The binder in this story covers a stretch of β-sheet and its neighbouring loops on small ribosomal subunit protein bS16 from the Patescibacteria group. Aromatic and aliphatic side chains lie exposed on this surface, with lysines and an arginine around them. The binder is a nanobody, and a script chooses its substitutions. Every structure here is computed rather than measured, as is every verdict on whether a change strengthens, weakens or maintains binding.

Target sequence: MLVIKLHRVGVRRKTFYRIVVVDKKVKKGGKNLDILGFWQPSKDYKKIDTTKVKSWQAQGAKLSKGVTALISQLHK

Starting nanobody: QVQLQESGGGLVQPGGSLRLSCAASGSTSSIYVMGWYRQVPGKERELVATIFRDGNAFFADSARGRFTISRGNAKNTVYLQMNNLKPEDTAVYYCWSLYYSGGFTETWGQGTQVTVSS

Backbone model:
């Protein structure tokens, strides 16, 4: 199952996220199939490749709740 | 279109220190973040530390408090200072960057071995 999710980097009070595509059926290596951007919550700084997001969704990728919320903020 | 060149690995005793260097070349103005991953044979690469172009740095739990990450002059070189090294820190360390060129692209260095052994 392909998922587009937020991958947390850092500790509780100092984090940023990578927006990654993973296959949950393949657990070895923890390899990301693609990287679609990043988000620094503390600075409200984000860059997301929405074209790639849509391309992966067309291939059956599911968005996590976190990614869905983040994308909804891009044009608001 | 970004190339990464690592150096500084080696053998060190527990409690010792090493400083890794990574120099970026090519389209370096398009880099958003640089950092370091490490990999133990048979396991996944794991993120260690990253630094954004403005100097904002982030660390994995395993590195917090023991490692620091910094940028050199010109901002195209990144250093990982590793202190109080433990045998668990033994791995191949890869420089990593995320840059934008028609889409987000990851680039990896060739890796440098760090061995912590008495």
């Amino acid at each position: 199952m392909l998922v587009i999710k937020l991958h947390r980097v850092g500790v509780r009070r100092k984090t940023f996220y990578r927006i990654v595509v993973v296959d949950k059926k393949v657990k070895k290596g923890g390899k990301n199939l693609d990287i679609l951007g990043f988000w620094q919550p503390s600075k409200d700084y984000k860059k997301i490749d929405t074209t790639k997001v849509k391309s992966w969704q067309a291939q059956g990728a599911k968005l996590s709740k976190g990614v869905t919320a983040l994308i909804s903020q891009l044009h608001k | 279109q970004v190339q990464l060149q690592e150096s500084g690995g080696g053998l060190v005793q527990p409690g010792g220190s090493l400083r890794l260097s990574c120099a970026a070349s090519g389209s370096t103005s398009s880099i958003y973040v640089m950092g370091w991953y490490r990999q133990v044979p048979g396991k996944e690469r794991e993120l260690v530390a990253t630094i954004f172009r403005d100097g904002n740095a982030f660390f994995a739990d395993s590195a917090r408090g023991r490692f620091t990450i910094s940028r050199g002059n010109a901002k195209n070189t990144v250093y990982l200072q590793m202190n109080n090294l433990k045998p668990e820190d033994t791995a191949v360390y890869y420089c990593w960057s995320l840059y934008y060129s028609g889409g987000f692209t990851e680039t990896w260095g060739q890796g440098t071995q760090v061995t912590v052994s008495s």

Numbering runs sequentially along each chain and follows no antibody scheme. In the starting model, Phe52 and Phe58 of the nanobody's CDR2 loop rest on target Phe16, while Tyr32 of CDR1 and Phe104 of CDR3 lie against target Phe38. Binder Leu98 meets target Ile35, and binder Glu106 forms a salt bridge with target Arg18. Each mutant is made from the best design so far, initially this one, and compared with it.

## Positions 52, 58 and 98

The first mutant has alanine in place of Phe52, tyrosine in place of Phe58 and methionine in place of Leu98, and it ranks far worse. The Phe52 ring normally lies against target Phe16, Phe38 and Gln40, a span that alanine's methyl group cannot cover. That is a plausible cause, but the mutant has no reliable modelled position on the target, and the three effects cannot be separated.

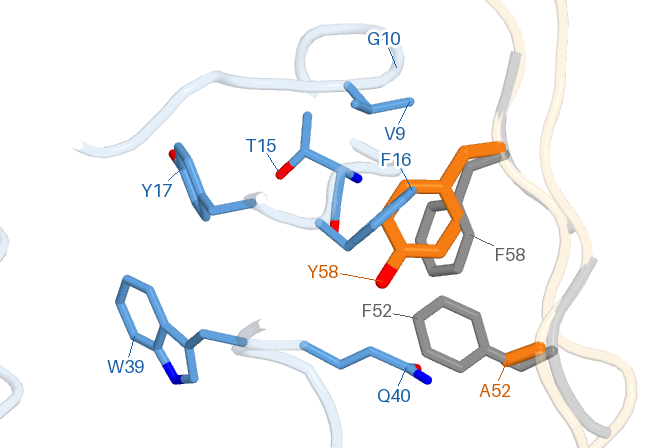
Tyr58 and Ala52 overlaid on the earlier pose near target Thr15, Phe16 and Gln40, with old side chains gray, new ones orange and target residues blue. Here and below, any dashes link polar atoms that lie close in one sampled model; the text goes by what most predictions agree on, which may be fewer bonds.

## Positions 32 and 52

With isoleucine in place of Tyr32 and tyrosine in place of Phe52, the nanobody comes out far behind in the prediction. Both original rings touch target Phe38, and Tyr32 also reaches target Lys47. Removing one ring and adding a hydroxyl to the other may upset this aromatic cluster, though the new complex is too uncertain to tell.

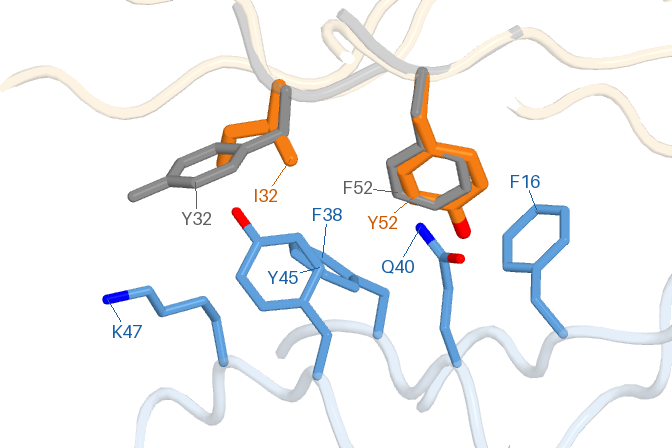
Tyr52 and Ile32 laid onto the earlier pose, beside target Phe16, Phe38 and Lys47.

## Positions 58, 59 and 103

Arginine in place of Phe58, serine in place of Phe59 and serine in place of Gly103 together rank far worse. Phe59 in CDR2 and Gly103 in CDR3 only graze the target, whereas Phe58 nestles against its Lys14, Thr15, Phe16 and Gln40. With no dependable structure to inspect, suspicion falls mainly on losing that ring.

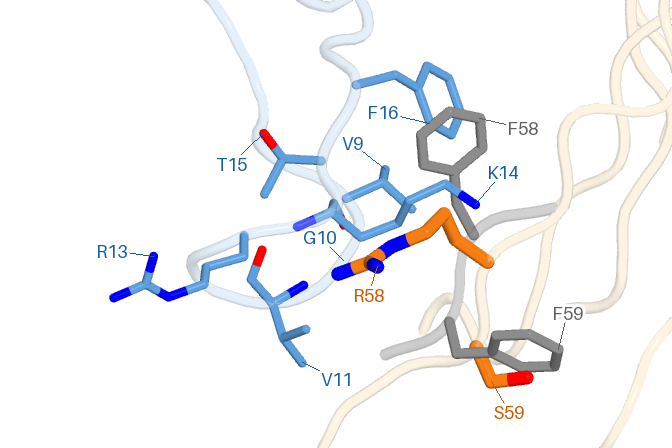
Arg58 and Ser59 on the earlier pose, near target Val11, Lys14 and Phe16.

## Positions 32, 59 and 98

This mutant carries serine in place of Tyr32, tryptophan in place of Phe59 and arginine in place of Leu98. It ranks far worse and cannot be placed with confidence. Serine is probably too short to reach target Phe38 and Lys47, and arginine brings a charge to where leucine meets the target's hydrophobic Ile35.

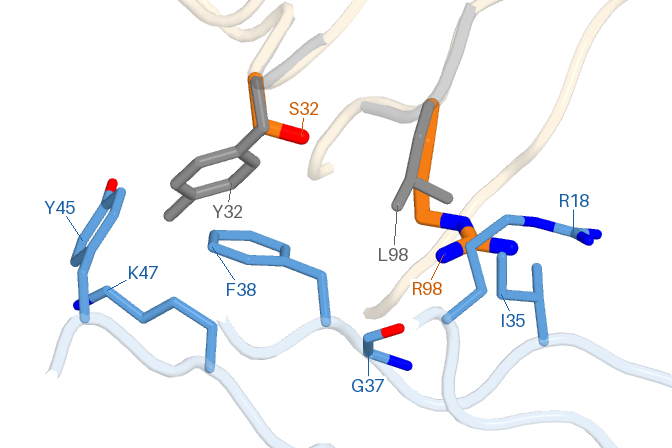
Arg98 and Ser32 superimposed on the earlier pose, with target Arg18, Ile35 and Phe38.

## Positions 54, 58 and 59

CDR2 takes glycine in place of Asp54, serine in place of Phe58 and histidine in place of Phe59, and the mutant falls far behind in the prediction. Glycine cannot keep Asp54's salt bridge to target Lys43, and serine offers target Phe16 little surface. Either loss could matter, but the new contacts are unresolved.

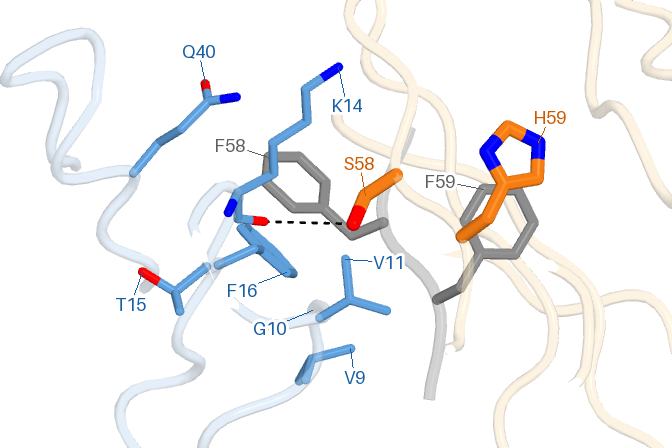
Ser58 and His59 near target Val11, Lys14 and Phe16.

## Position 56

Lysine in place of Asn56, alone, ranks far worse. This CDR2 asparagine hydrogen-bonds to target Lys14 and Gln40, and without it no convincing complex emerges. A long, positive side chain probably suits a site bordered by target lysines much less than a compact amide does.

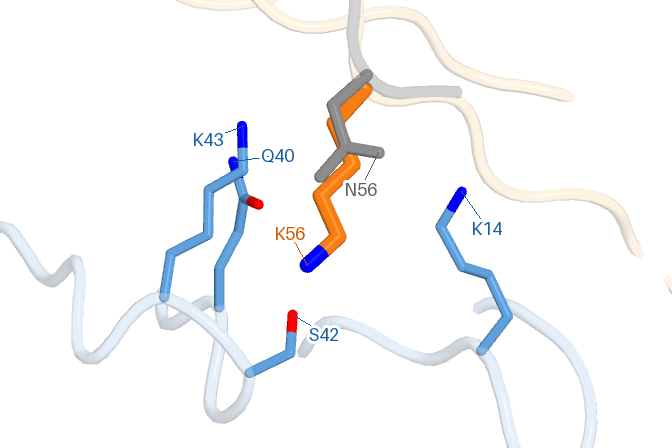
Lys56 laid onto the earlier pose among target Lys14, Gln40 and Lys43.

## Positions 32 and 52 again

Pairing arginine in place of Tyr32 with leucine in place of Phe52 leaves the mutant far behind in the prediction. Its placement is uncertain, so the reasons are inferred. Leucine lacks a flat face for target Phe16 and Phe38, and arginine would put a like charge near target Lys47.

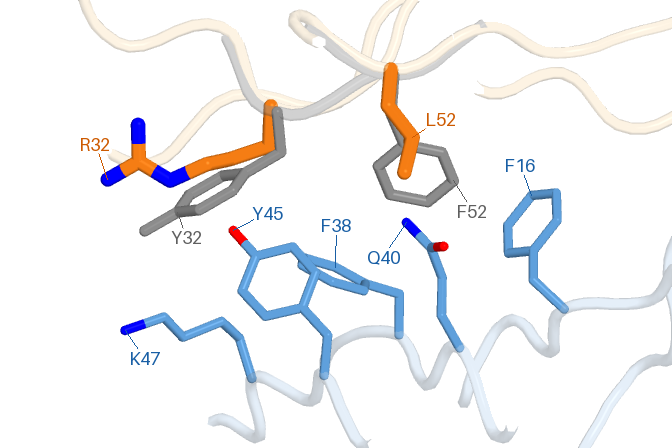
Leu52 and Arg32 on the earlier pose, with target Phe16, Phe38 and Lys47.

## Positions 29 and 56

Alanine in place of Ser29 and aspartate in place of Asn56 rank far worse. Ser29, in CDR1, has no lasting contact with the target, which points toward position 56. Aspartate might seem a good partner for target Lys14, but it lacks asparagine's hydrogen-bond donor, which may matter for target Gln40. No trustworthy structure is available to check this.

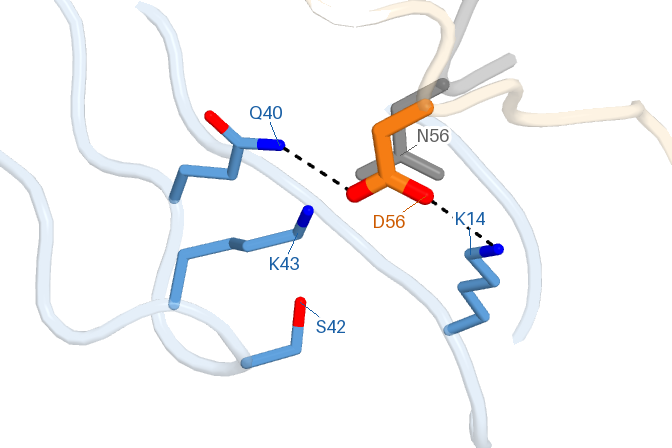
Asp56 with target Lys14, Gln40 and Lys43.

## Positions 52, 56 and 104

A mutant with aspartate in place of Phe52, aspartate in place of Asn56 and tyrosine in place of Phe104 ranks far worse, with no clear binding geometry. Burying a carboxylate against target Phe16 and Phe38 is likely costly. The effect of a hydroxyl at 104, where the original ring covers target Leu36 to Phe38, cannot be singled out.

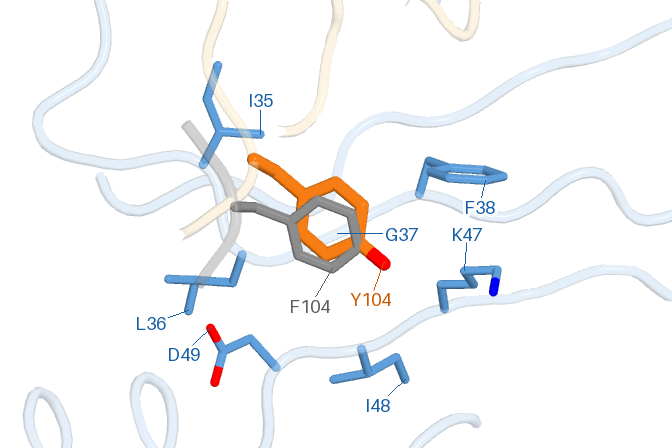
Tyr104 beside target Leu36, Gly37, Phe38 and Lys47.

## Position 58

On its own, arginine in place of Phe58 comes out far behind in the prediction. This substitution is thus enough to cost the nanobody its well-defined fit. The likely reason is that a flexible cation replaces the ring on target Phe16, right beside the target's positive Lys14.

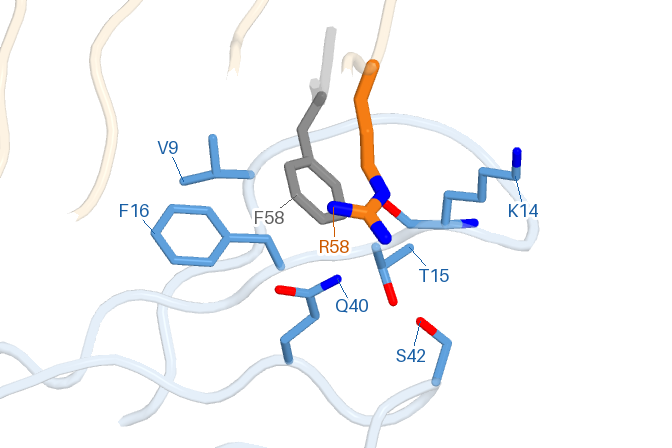
Arg58 near target Lys14, Phe16 and Gln40.

## Positions 54, 56 and 58

Here CDR2 has tyrosine in place of Asp54, aspartate in place of Asn56 and isoleucine in place of Phe58, and the mutant ranks worse. The substitutions alter the partners of target Lys43, Lys14 and Phe16 all at once. The resulting model is unreliable and does not explain why the drop is milder than the earlier ones.

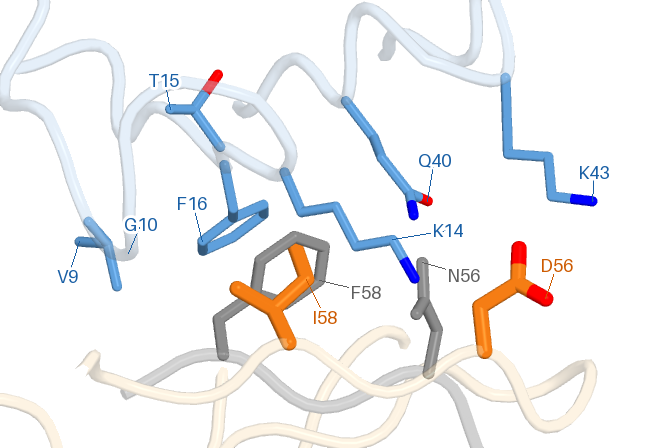
Ile58 and Asp56 with target Lys14, Phe16, Gln40 and Lys43.

## Position 58 again

Isoleucine in place of Phe58, with nothing else changed, ranks far worse. The nanobody finds no settled position, suggesting that hydrophobicity alone is insufficient and that the site by target Thr15 and Phe16 prefers a flat ring. The contacts do not explain why the preceding triple mutant loses less.

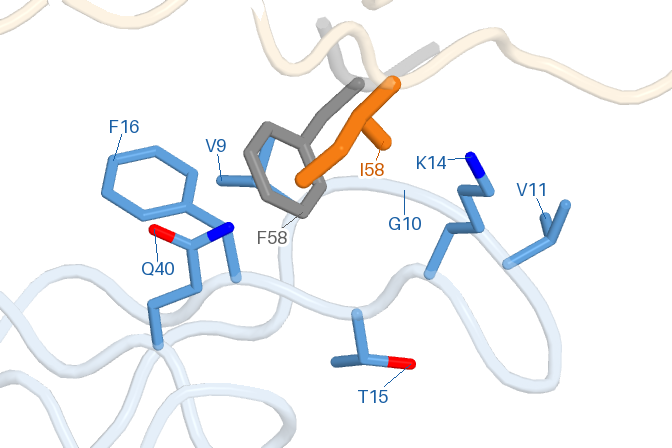
Ile58 beside target Lys14, Thr15, Phe16 and Gln40.

## Positions 58, 96 and 104

Aspartate in place of Phe58, lysine in place of Trp96 and tyrosine in place of Phe104 put the mutant far behind in the prediction. Its contacts cannot be read reliably, but the ring at 58 is gone again. Trp96 in CDR3 brushes target Arg18 and Ile35, so lysine there may also be repelled by the arginine.

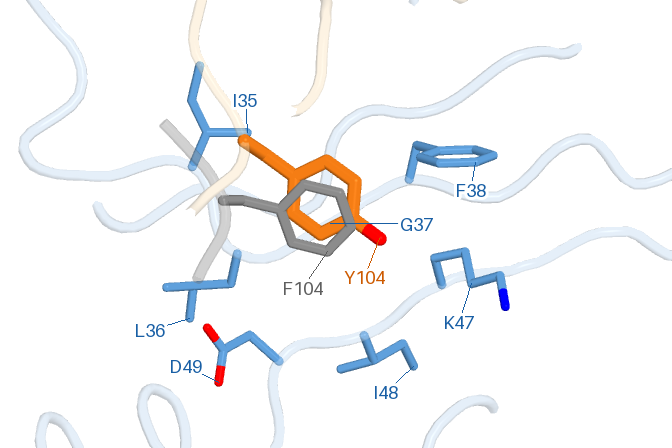
Tyr104 with target Ile35, Phe38, Lys47 and Asp49.

## Positions 50 and 58

With serine in place of Thr50 and tyrosine in place of Phe58, the mutant ranks about the same. Ser50, in CDR2, touches target Phe16 as threonine does. Tyr58 keeps the phenylalanine's packing and adds a hydrogen bond to target Gln40, consistent with the ring being what matters. Extra packing appears elsewhere, including binder Leu98 on target Phe38, but brings no net gain. The starting nanobody remains the best design so far.

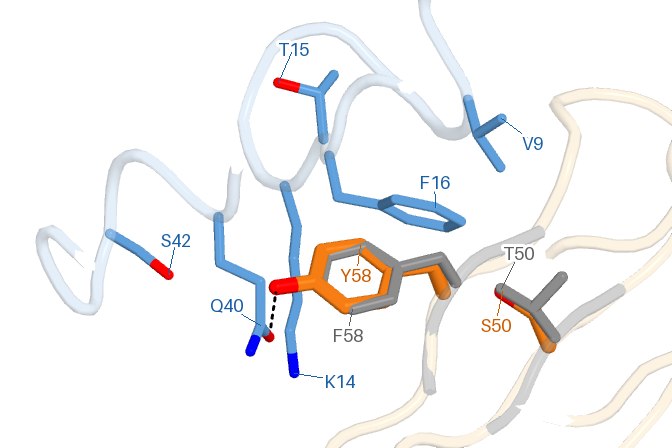
Tyr58 and Ser50 near target Lys14, Phe16 and Gln40.

## Positions 58, 104 and 106

This mutant carries tyrosine in place of Phe58, methionine in place of Phe104 and aspartate in place of Glu106, and it comes out ahead in the prediction. Tyr58 again hydrogen-bonds to target Gln40. The flexible Met104 leaves target Phe38 but stays on the target's Leu36, Gly37 and Lys47. It keeps a backbone hydrogen bond to target Lys52 and gains both packing and a backbone hydrogen bond with target Asp49, while binder Leu98 picks up target Phe38.

There are costs. The shorter Asp106 still touches target Ile35 but loses the salt bridge to target Arg18, and hydrogen bonds vanish from binder Asn56 to target Gln40 and from binder Ala57 to target Lys14. No single substitution can take the credit, and all three are carried forward.

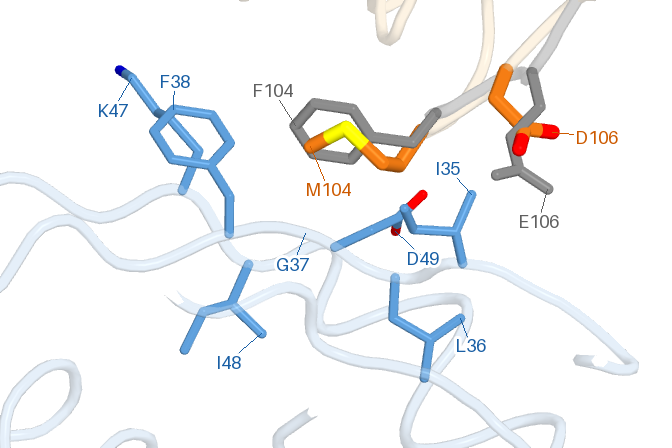
Met104 and Asp106 with target Ile35, Leu36, Lys47 and Asp49.

## Positions 32 and 56

Histidine in place of Tyr32 and glutamine in place of Asn56 rank worse than the new best design so far. His32 preserves the contacts with target Phe38 and Lys47. Gln56 still leans on target Lys43 but loses the hydrogen bond to target Lys14, perhaps because its extra carbon displaces the amide. The smaller ring at 32 may contribute too.

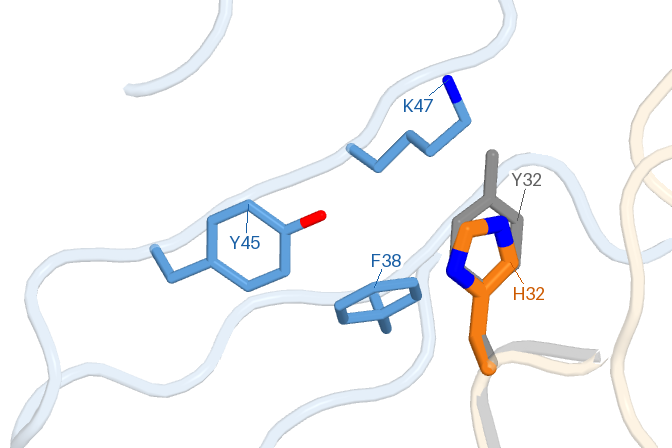
His32 beside target Phe38, Tyr45 and Lys47.

## Position 54

Asparagine in place of Asp54 comes out far behind in the prediction, with no credible complex. In the best design so far this CDR2 aspartate only skims target Lys43, so its contacts do not account for so large a drop. Longer-range attraction to the target's lysines is possible but unproven.

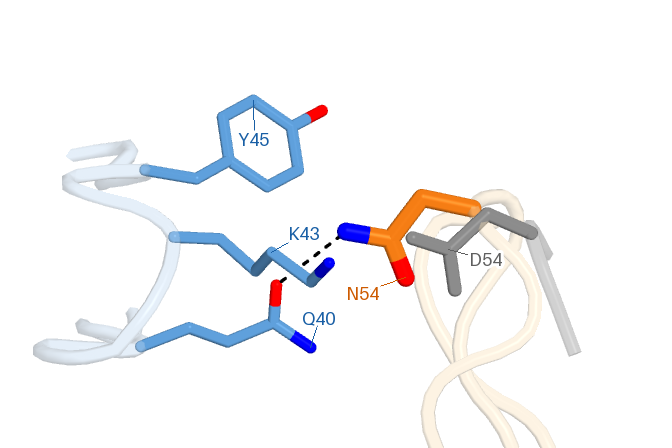
Asn54 near target Gln40, Lys43 and Tyr45.

## Position 33

Isoleucine in place of Val33, in CDR1, ranks better. Valine makes no consistent contact with the target, but isoleucine, one carbon larger, reaches its Phe16 and Phe38. Fuller burial of those rings probably explains the gain, even though binder Asn56 slips off target Lys43. Ile33 joins the best design so far.

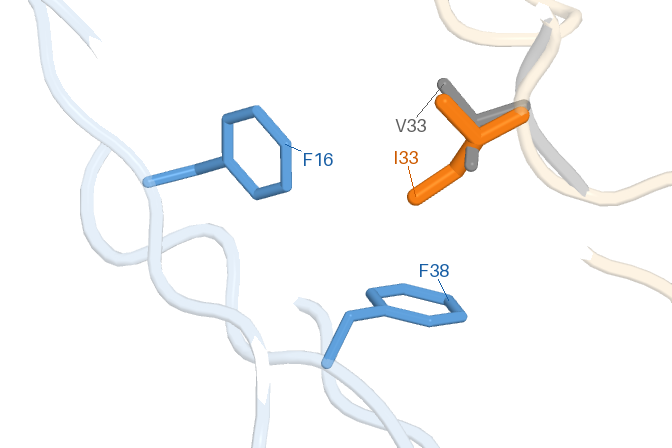
Ile33 with target Phe16 and Phe38.

## Positions 96 and 105

CDR3 takes tyrosine in place of Trp96 and arginine in place of Thr105, and the mutant comes out ahead in the prediction. Where tryptophan rests on target Ile35, tyrosine hydrogen-bonds to target Arg18, a natural partner for its hydroxyl. Arg105 just grazes target Ile35, whereas threonine has no stable contact. Binder Asp106 also gains a salt bridge to target Arg18, and binder Ala57 recovers its backbone hydrogen bond to target Lys14. Closer engagement of the target's arginine is a reasonable explanation, though neither substitution is tested alone. Both are kept.

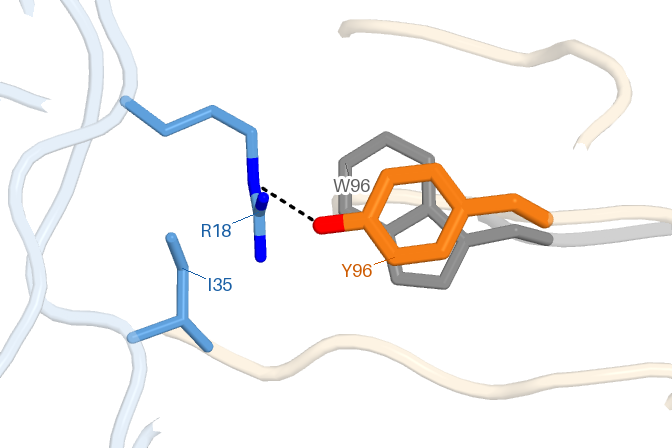
Tyr96 beside target Arg18 and Ile35.

## What this surface wants

The best design overall combines Ile33, Tyr58, Tyr96, Met104, Arg105 and Asp106. It ranks far better than the starting nanobody, and its interface is predicted with confidence.

Final sequence: QVQLQESGGGLVQPGGSLRLSCAASGSTSSIYIMGWYRQVPGKERELVATIFRDGNAYFADSARGRFTISRGNAKNTVYLQMNNLKPEDTAVYYCYSLYYSGGMRDTWGQGTQVTVSS

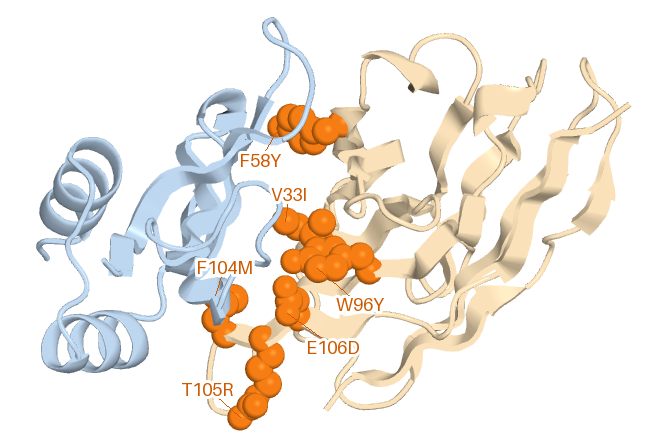
The whole final complex, with the target pale blue, the binder pale orange and side chains that differ from the start as orange spheres.

The predictions favor a hydrophobic cover over target Phe16 and Phe38, supplied by binder Tyr32, Ile33, Phe52, Tyr58 and Leu98. Isoleucine at 33 is the only gain traced to a single substitution. Position 58 appears to need an aromatic ring, either phenylalanine or tyrosine. Every mutant that alters Tyr32 or Phe52 falls behind, although neither is changed alone.

Around that core, the predictions favor well-matched polar groups. In CDR2 these are asparagine at 56, facing target Lys14, and aspartate at 54, despite its slight contact. In CDR3, tyrosine at 96 and an acid at 106 engage target Arg18, while methionine at 104 lies along target Ile35 to Gly37 and reaches target Asp49. These CDR3 choices are supported only in combination.

The changes to avoid are stripping rings from the aromatic core, putting charges into it, and bringing positive side chains close to target Lys14. Even conservative swaps at binder positions 54 and 56 deserve caution, since every mutant carrying one comes out behind in the prediction.